# Substitutions in a nanobody modelled against a Bacteroidota DUF1573 protein

The target was a DUF1573 domain-containing protein from Bacteroidota.

Target sequence: MKKHLYSLMILSLMTLGLNAQDNSKKAPAANPNAPEISFESEMHDYGTIPYGGNGTYEFKFTNTGKEPLVISNARGSCGCTVPSWPKEPILKGHTGVINVHYDTKRPGPFTKTVTVSSNGTTAEKVLTIKGVVESKEQTESGTPVKKDNSMAPKETSTPFAN

Starting nanobody, numbered sequentially along the chain: QVQLQESGGGLVQPGGSLRLSCAASGFTFRFLANYWVRQAPEKGLEWVSTIEPGGGSTYYKDSVKGRFTVSRDNAKNTLYLQMNSLKPEDAAQYYCATILLRHGGREYRGQGTQVTVSS

A model of the two together, with the target as the first chain:
């Protein structure tokens, strides 16, 4: 009787000490409730836009995880691509936008990226914008009268004026 | 162990000022975005202010912009919220918070400090 009680007490004391020391302070190795940033679309095609035209777009997202989503950074692949992002935490099921501004005074085809950093399960999310910016000449010549060589009153295409 | 400890709350009259402090241990604020949130009774958490890593950029909820200033002392590993021109609607429990990416992106918050605004 006493020998079994003594063995139980020693075993109980060892397990209590180990459990109390090891288990009560253990940080989780993974976070199954981590936020998750989910975009409606990860690519936007502006198509053909005039020189100096509207280069803005909103990439809408939802936090589909359970804990607050915090966006720590968003960075364009060039200075020509300027993102902005919400600074508040985005709660479970709530939405936000990444606003992107492309400098449309850069003629020609473009493909640029925005890398969005967060505490989500995908720590870096890559968004893509693409399109073609008309040359300044194309945009200005797109007015109704500039392209033909007729004797329009405008200064262009009037060789006889001089 | 990761710990956040808020202090500096109290009772103040409308129009008064308070400075909240948040001391961090077990991690370094300098490399993280840090933020203040608040909770009035029977309400959800409300974001107040964020300071970005490096301490240069700060952001505020519209209702506190111009009255509140978030800052950080990296040498003391302490986050601050200077609150001026306090209004009754600012009364709440104030928490500092951060996200630790190494901990699966978990949010950590302190126990909070109470701000009471009454005449």
């Amino acid at each position: 009787m006493k020998k079994h009680l003594y063995s139980l007490m020693i075993l109980s004391l060892m397990t209590l000490g180990l459990n109390a020391q090891d288990n009560s302070k253990k940080a989780p190795a993974a976070n199954p409730n981590a936020p998750e940033i989910s975009f409606e679309s990860e690519m936007h095609d502006y198509g053909t836009i005039p020189y100096g035209g509207n280069g803005t777009y909103e990439f809408k997202f939802t936090n589909t995880g359970k804990e607050p989503l915090v966006i720590s950074n968003a960075r364009g692949s060039c200075g020509c691509t300027v993102p902005s992002w919400p600074k508040e935490p985005i709660l479970k099921g709530h939405t936000g936008v990444i606003n992107v501004h492309y400098d449309t005074k850069r003629p020609g085809p473009f493909t640029k990226t925005v890398t969005v950093s967060s505490n989500g399960t995908t720590a870096e999310k890559v968004l893509t914008i693409k399109g073609v910016v008309e040359s300044k000449e194309q945009t200005e010549s797109g007015t109704p009268v500039k392209k033909d060589n007729s004797m329009a009153p405008k200064e262009t295409s009037t060789p006889f004026a001089n | 162990q990761v710990q956040l400890q808020e202090s500096g709350g109290g009772l103040v009259q409308p129009g008064g000022s308070l400075r909240l402090s948040c001391a961090a241990s077990g991690f370094t604020f300098r490399f993280l975005a840090n933020y203040w949130v608040r909770q009035a009774p029977e309400k959800g958490l409300e974001w107040v202010s964020t300071i970005e890593p490096g301490g240069g950029s700060t952001y505020y909820k519209d209702s506190v912009k111009g009255r509140f200033t978030v800052s950080r002392d990296n040498a003391k590993n302490t986050l601050y919220l200077q609150m001026n021109s306090l209004k009754p609607e600012d009364a709440a429990q104030y928490y500092c918070a951060t996200i630790l990416l190494r901990h699966g992106g978990r949010e950590y918050r302190g126990q909070g400090t109470q701000v009471t605004v009454s005449s």

All structures were computed, and every statement about binding is a prediction drawn from scoring a modelled interface, not a measurement.

## Y35P

Predicted affinity fell with Y35P in CDR1. Binder Tyr35 had rested against target Val70 and Pro89, whereas the mutant could not be placed reliably on the target. Proline removes the aromatic ring and restricts the backbone, and either effect could have been responsible.

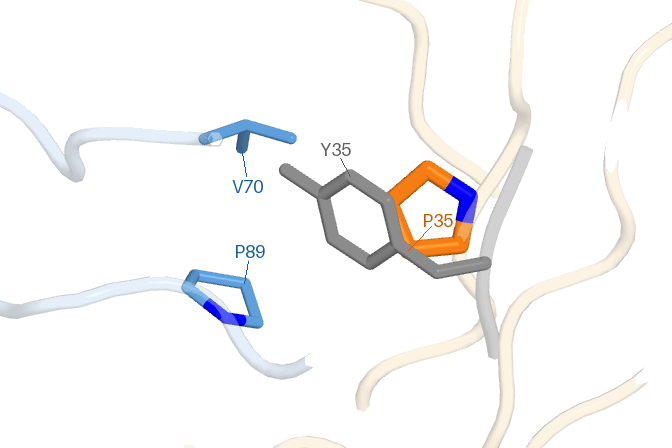
Y35P beside target Val70 and Pro89, with the old side chain in gray, the new one in orange and target residues in blue. Throughout, dashed lines are the polar contacts of just the one model drawn; the text goes by what most predictions agree on, which may be fewer bonds.

## Y59Q

The CDR2 mutant Y59Q ranked worse than the starting design. Binder Tyr59 had lain against target Lys87, and no dependable pose emerged with glutamine. A flat ring probably supports the long aliphatic stem of lysine better than a flexible amide does.

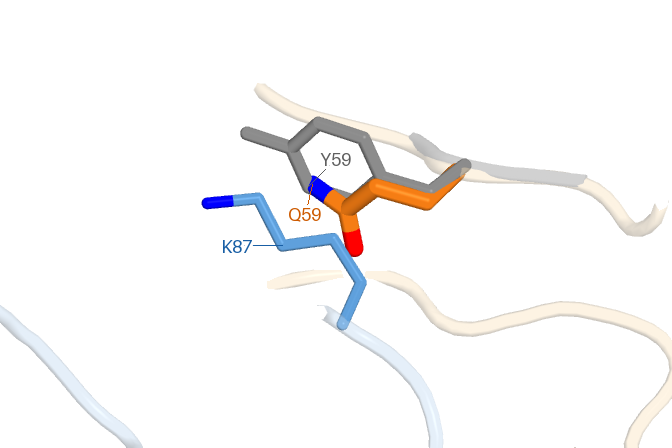
Y59Q laid onto the earlier pose, beside target Lys87.

## I99M

I99M, in CDR3, was inferior to the starting design by the score. Binder Ile99 had contacted target Val70 and Asn119, but the mutant's placement was uncertain. Since methionine is also nonpolar, the branched shape of isoleucine may have mattered.

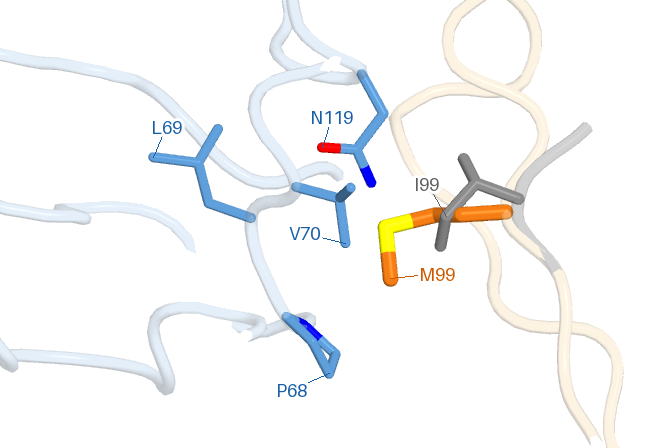
I99M laid onto the earlier pose, with target Pro68, Leu69, Val70 and Asn119.

## Y59L

With Y59L, predicted affinity fell below that of the starting design. The model gave no trustworthy arrangement to compare with the original contact between binder Tyr59 and target Lys87. As both leucine and glutamine fared worse, the reach or flatness of tyrosine seemed more important than hydrophobicity alone.

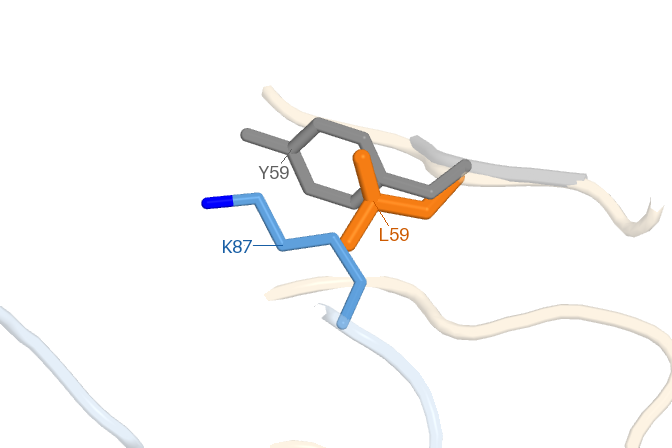
Y59L superimposed on the earlier pose, next to target Lys87.

## I99G

The I99G mutant ranked worse than the starting design. It lacked the side chain that had met target Val70 and Asn119, and its binding mode was unresolved. Together with the methionine result, this suggested that binder position 99 needed nonpolar bulk of a particular shape.

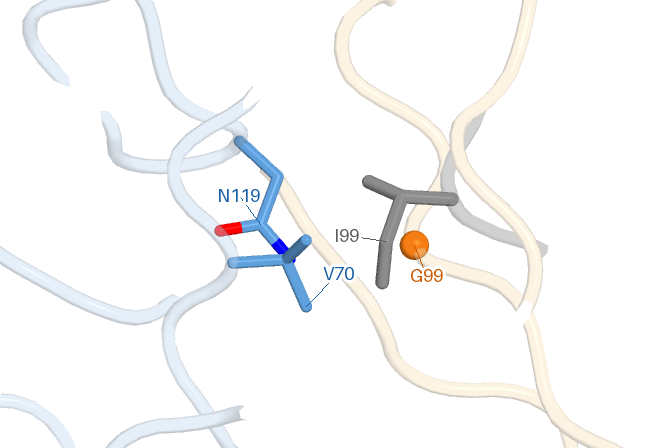
I99G with target Val70 and Asn119.

## G105V

By the score, G105V in CDR3 was inferior to the starting design. The backbone of binder Gly105 had formed a hydrogen bond with target Asn119, and the mutant had no reliable pose. Valine may have crowded the site or disfavored a loop conformation open to glycine.

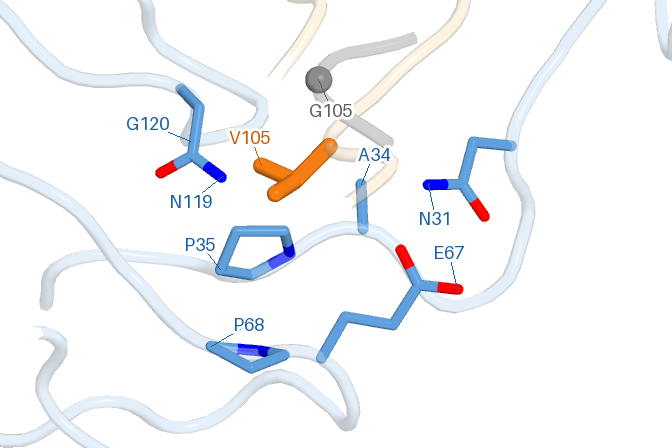
G105V laid onto the earlier pose, among target residues including Asn31, Glu67, Pro68 and Asn119.

## F29L

Predicted affinity rose with F29L in CDR1, and this mutant became the best design so far. Neither Phe29 nor Leu29 of the binder touched the target consistently, so the contacts did not explain the gain. An indirect effect on the shape of CDR1 was possible.

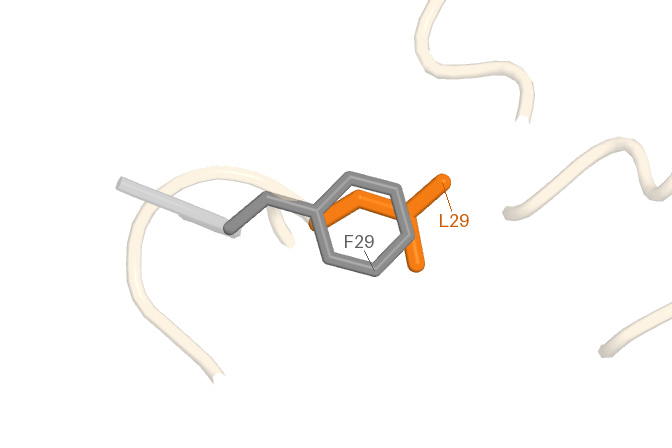
F29L, with no target residue near enough to be drawn.

## Y59Q, retested

Added to the design carrying F29L, Y59Q ranked worse and was not kept. Binder Gln59 still lay against target Lys87, as tyrosine had, and binder Glu52 gained packing on that lysine. However, binder Thr50 lost its hydrogen bond to the Lys87 backbone. The tyrosine ring may have held CDR2 against this target loop in a way glutamine could not.

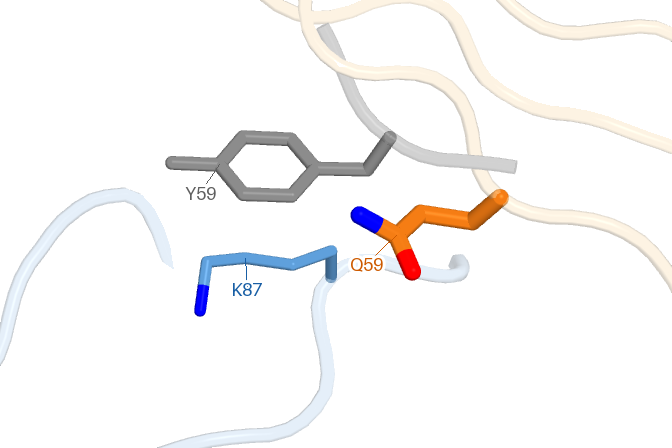
Y59Q beside target Lys87.

## L100S+H103P

The CDR3 double mutant L100S+H103P ranked far better than the F29L design and replaced it as the best design so far. Binder Leu100 had made no persistent contact, whereas Ser100 formed a backbone hydrogen bond with target Asn119. Binder His103 had only grazed target Pro28 and Asn31, whereas Pro103 sat against target Ala123.

The pose also shifted. Binder Gly104 gained a backbone-to-backbone hydrogen bond with target Asn119, binder Leu101 settled on target Val70, and binder Ile99 moved from Val70 to target Pro68. Binder Tyr35 lost its contact with Val70, and binder Thr50 lost its hydrogen bond to target Lys87. Proline may have stiffened a turn that presented the CDR3 backbone to the target, and the smaller serine may have eased the rearrangement, but this mutant could not separate their contributions.

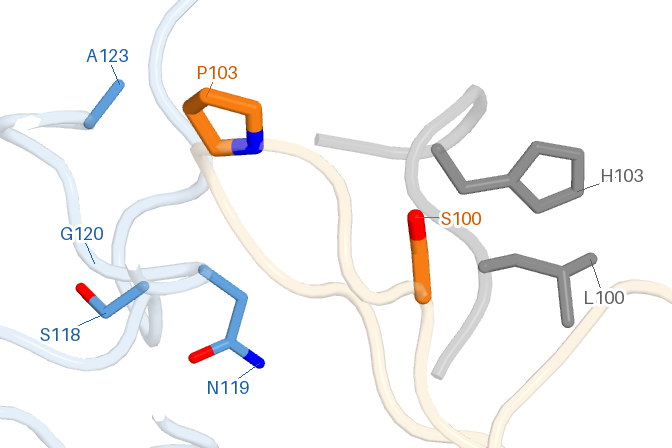
L100S+H103P with target Ser118, Asn119, Gly120 and Ala123, the old binder laid onto the new pose.

## E107H

Predicted affinity fell when E107H was added to the best design so far. Binder Glu107, in CDR3, had packed against target Glu67 and Pro68 and made a backbone hydrogen bond to Glu67. His107 kept the Pro68 contact and hydrogen-bonded to Glu67, but no longer packed against it. Elsewhere, binder Thr50 regained its bond to target Lys87, and binder Ile99 reached target Val70 and Pro89. The altered fit at Glu67 may have outweighed these gains, although the contacts gave no clear explanation.

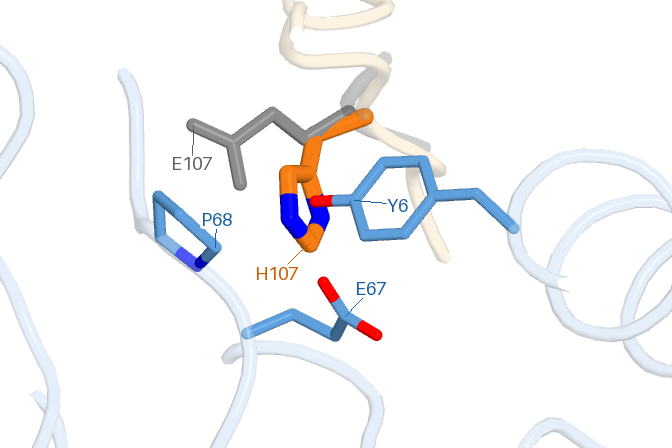
E107H with target Tyr6, Glu67 and Pro68, the old binder laid onto the new pose.

## P103A

P103A was inferior by the score to the best design so far. Binder Pro103 had rested on target Ala123, while alanine merely brushed target Ala29 and Asn31. As the pose shifted, binder Ser100 lost its bond to target Asn119, and binder Leu101 left target Val70. Binder Ile99 returned from target Pro68 to Val70 and Asn119, and binder Thr50 again bonded to the target Lys87 backbone. This partial return to the earlier arrangement, with Ser100 still present, suggested that proline helped hold CDR3 in the favored conformation.

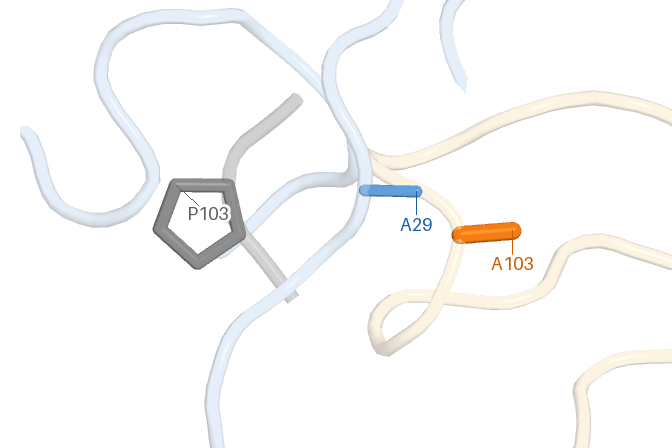
P103A near target Ala29, the old binder laid onto the new pose.

## F31S

Predicted affinity was essentially unchanged by F31S in CDR1, and the substitution was not carried forward. Neither side chain engaged the target steadily. Binder Arg106 gained a hydrogen bond to the backbone of target Ala29, without evident benefit.

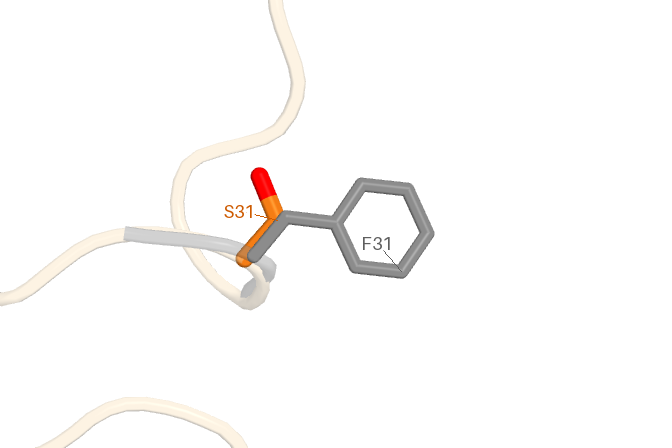
F31S, with no target residue close enough to appear.

## L101N+R102Q

The CDR3 pair L101N+R102Q ranked worse than the best design so far. Binder Leu101 had covered target Val70, whereas Asn101 only skimmed target Ser118 and Asn119. At binder position 102, arginine and glutamine alike made marginal contact with Asn119. Binder Arg106 gained a bond to the target Ala29 backbone, but binder Glu107 came close to the similarly charged target Glu67. Lost nonpolar packing and charge repulsion were plausible causes, though neither substitution was tested alone.

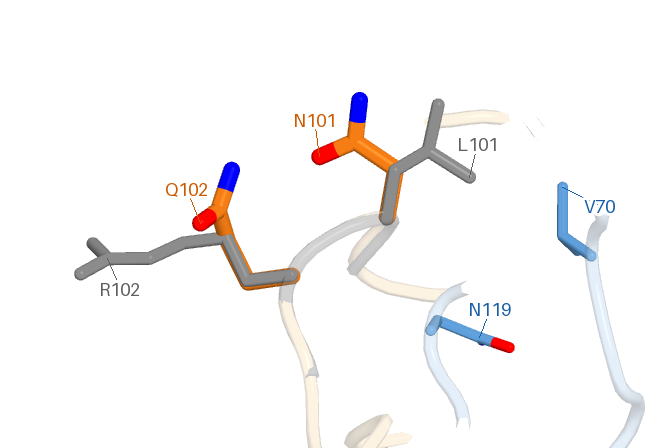
L101N+R102Q with target Val70 and Asn119.

## Y35F

Y35F ranked about level with the best design so far, which was retained. Binder Tyr35 had contacted target Pro68 and Pro89, while Phe35 contacted Val70 and Pro89. Binder Ile99 and Leu101 gained packing on target Val70 and Ser72, respectively. Binder Thr50 recovered its hydrogen bond to target Lys87, but binder Ser100 lost its bond to target Asn119. Set beside Y35P, this suggested that the ring was useful and its hydroxyl dispensable.

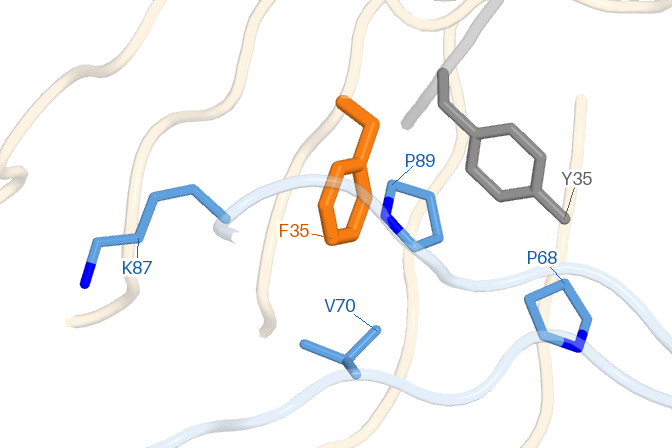
Y35F with target Pro68, Val70, Lys87 and Pro89.

## S100T+R106K

Relative to the best design so far, predicted affinity fell with S100T+R106K. Binder Thr100 preserved the backbone hydrogen bond to target Asn119. Binder Arg106 had leaned on target Asn31 and made a backbone hydrogen bond to target Glu67, whereas Lys106 scarcely reached either. New backbone bonds, from binder Gly104 to target Gly120 and from binder Gly105 to target Asn31, did not compensate. The contacts pointed toward the loss of arginine, but a cost from the branched threonine could not be excluded.

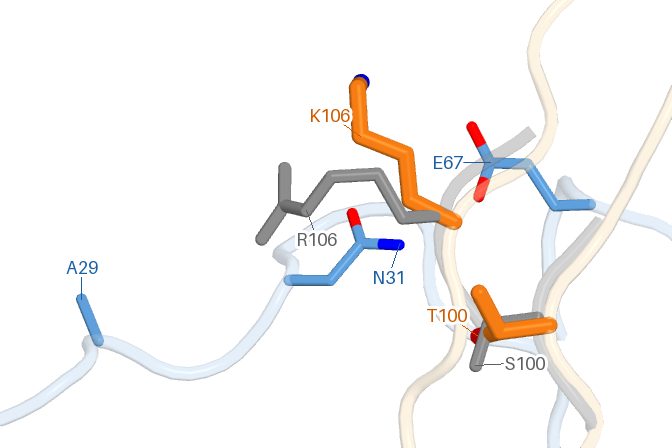
S100T+R106K with target Ala29, Asn31 and Glu67.

## A33V

A33V, in CDR1, was superior by the score to the best design so far and was kept. Binder Ala33 had made no lasting target contact, while Val33 lightly touched target Val70. The larger nonpolar side chain may have filled space at the interface or supported neighboring loops, although so faint a contact did not fully explain the gain.

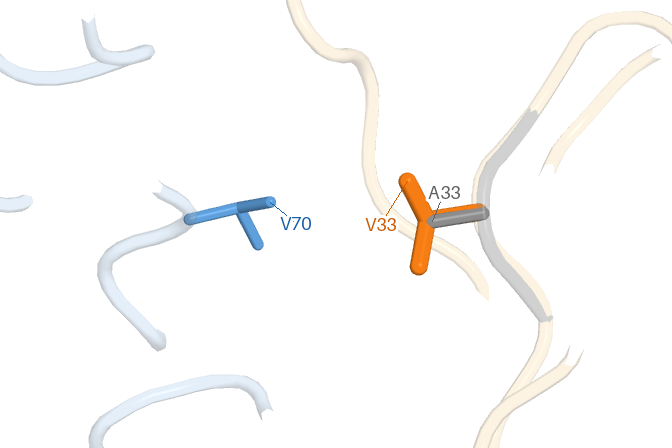
A33V beside target Val70, the old binder laid onto the new pose.

## Final design and target preferences

The best design overall carried F29L+A33V+L100S+H103P. It ranked far better than the starting nanobody, and its interface was predicted with confidence.

Final sequence: QVQLQESGGGLVQPGGSLRLSCAASGFTLRFLVNYWVRQAPEKGLEWVSTIEPGGGSTYYKDSVKGRFTVSRDNAKNTLYLQMNSLKPEDAAQYYCATISLRPGGREYRGQGTQVTVSS

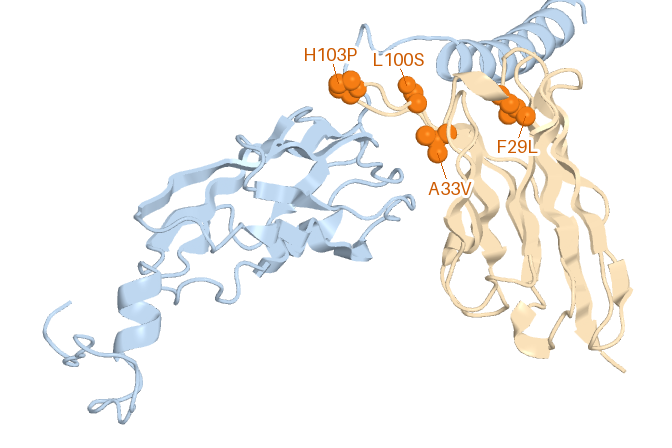
The whole final complex, with the target in pale blue, the binder in pale orange and side chains that differ from the start as orange spheres.

The predictions favored a CDR3 that offered its backbone to polar residues in the target's loops. Binder Ser100, Gly104 and Gly105 hydrogen-bonded to target Asn119, Gly104 also to target Asn31, and binder Arg106 and Glu107 to target Glu67. The preferred binder loop had proline at 103 against target Ala123, glycine at 105 and glutamate at 107, with Ser100 and Arg106 favored as a pair over threonine and lysine.

They also favored shaped nonpolar side chains around the target's prolines and valine: binder Ile99 on target Pro68, binder Leu101 on target Val70, and an aromatic ring at binder position 35 on target Pro89. Tyrosine was preferred at binder position 59, against target Lys87. Binder Val37, Trp47 and Thr50 together covered target Glu88, Pro89 and Leu91, but were never varied. In the binder's CDR1, Leu29 and Val33 helped with little or no direct contact, and position 31 tolerated serine.

The predictions disfavored proline at binder position 35, glutamine or leucine at 59, methionine or glycine at 99, alanine at 103, valine at 105, histidine at 107 and the polar pair L101N+R102Q. Several lower-ranked mutants gained hydrogen bonds elsewhere, so preserving the shape and packing of CDR3 appeared more valuable than adding an isolated bond.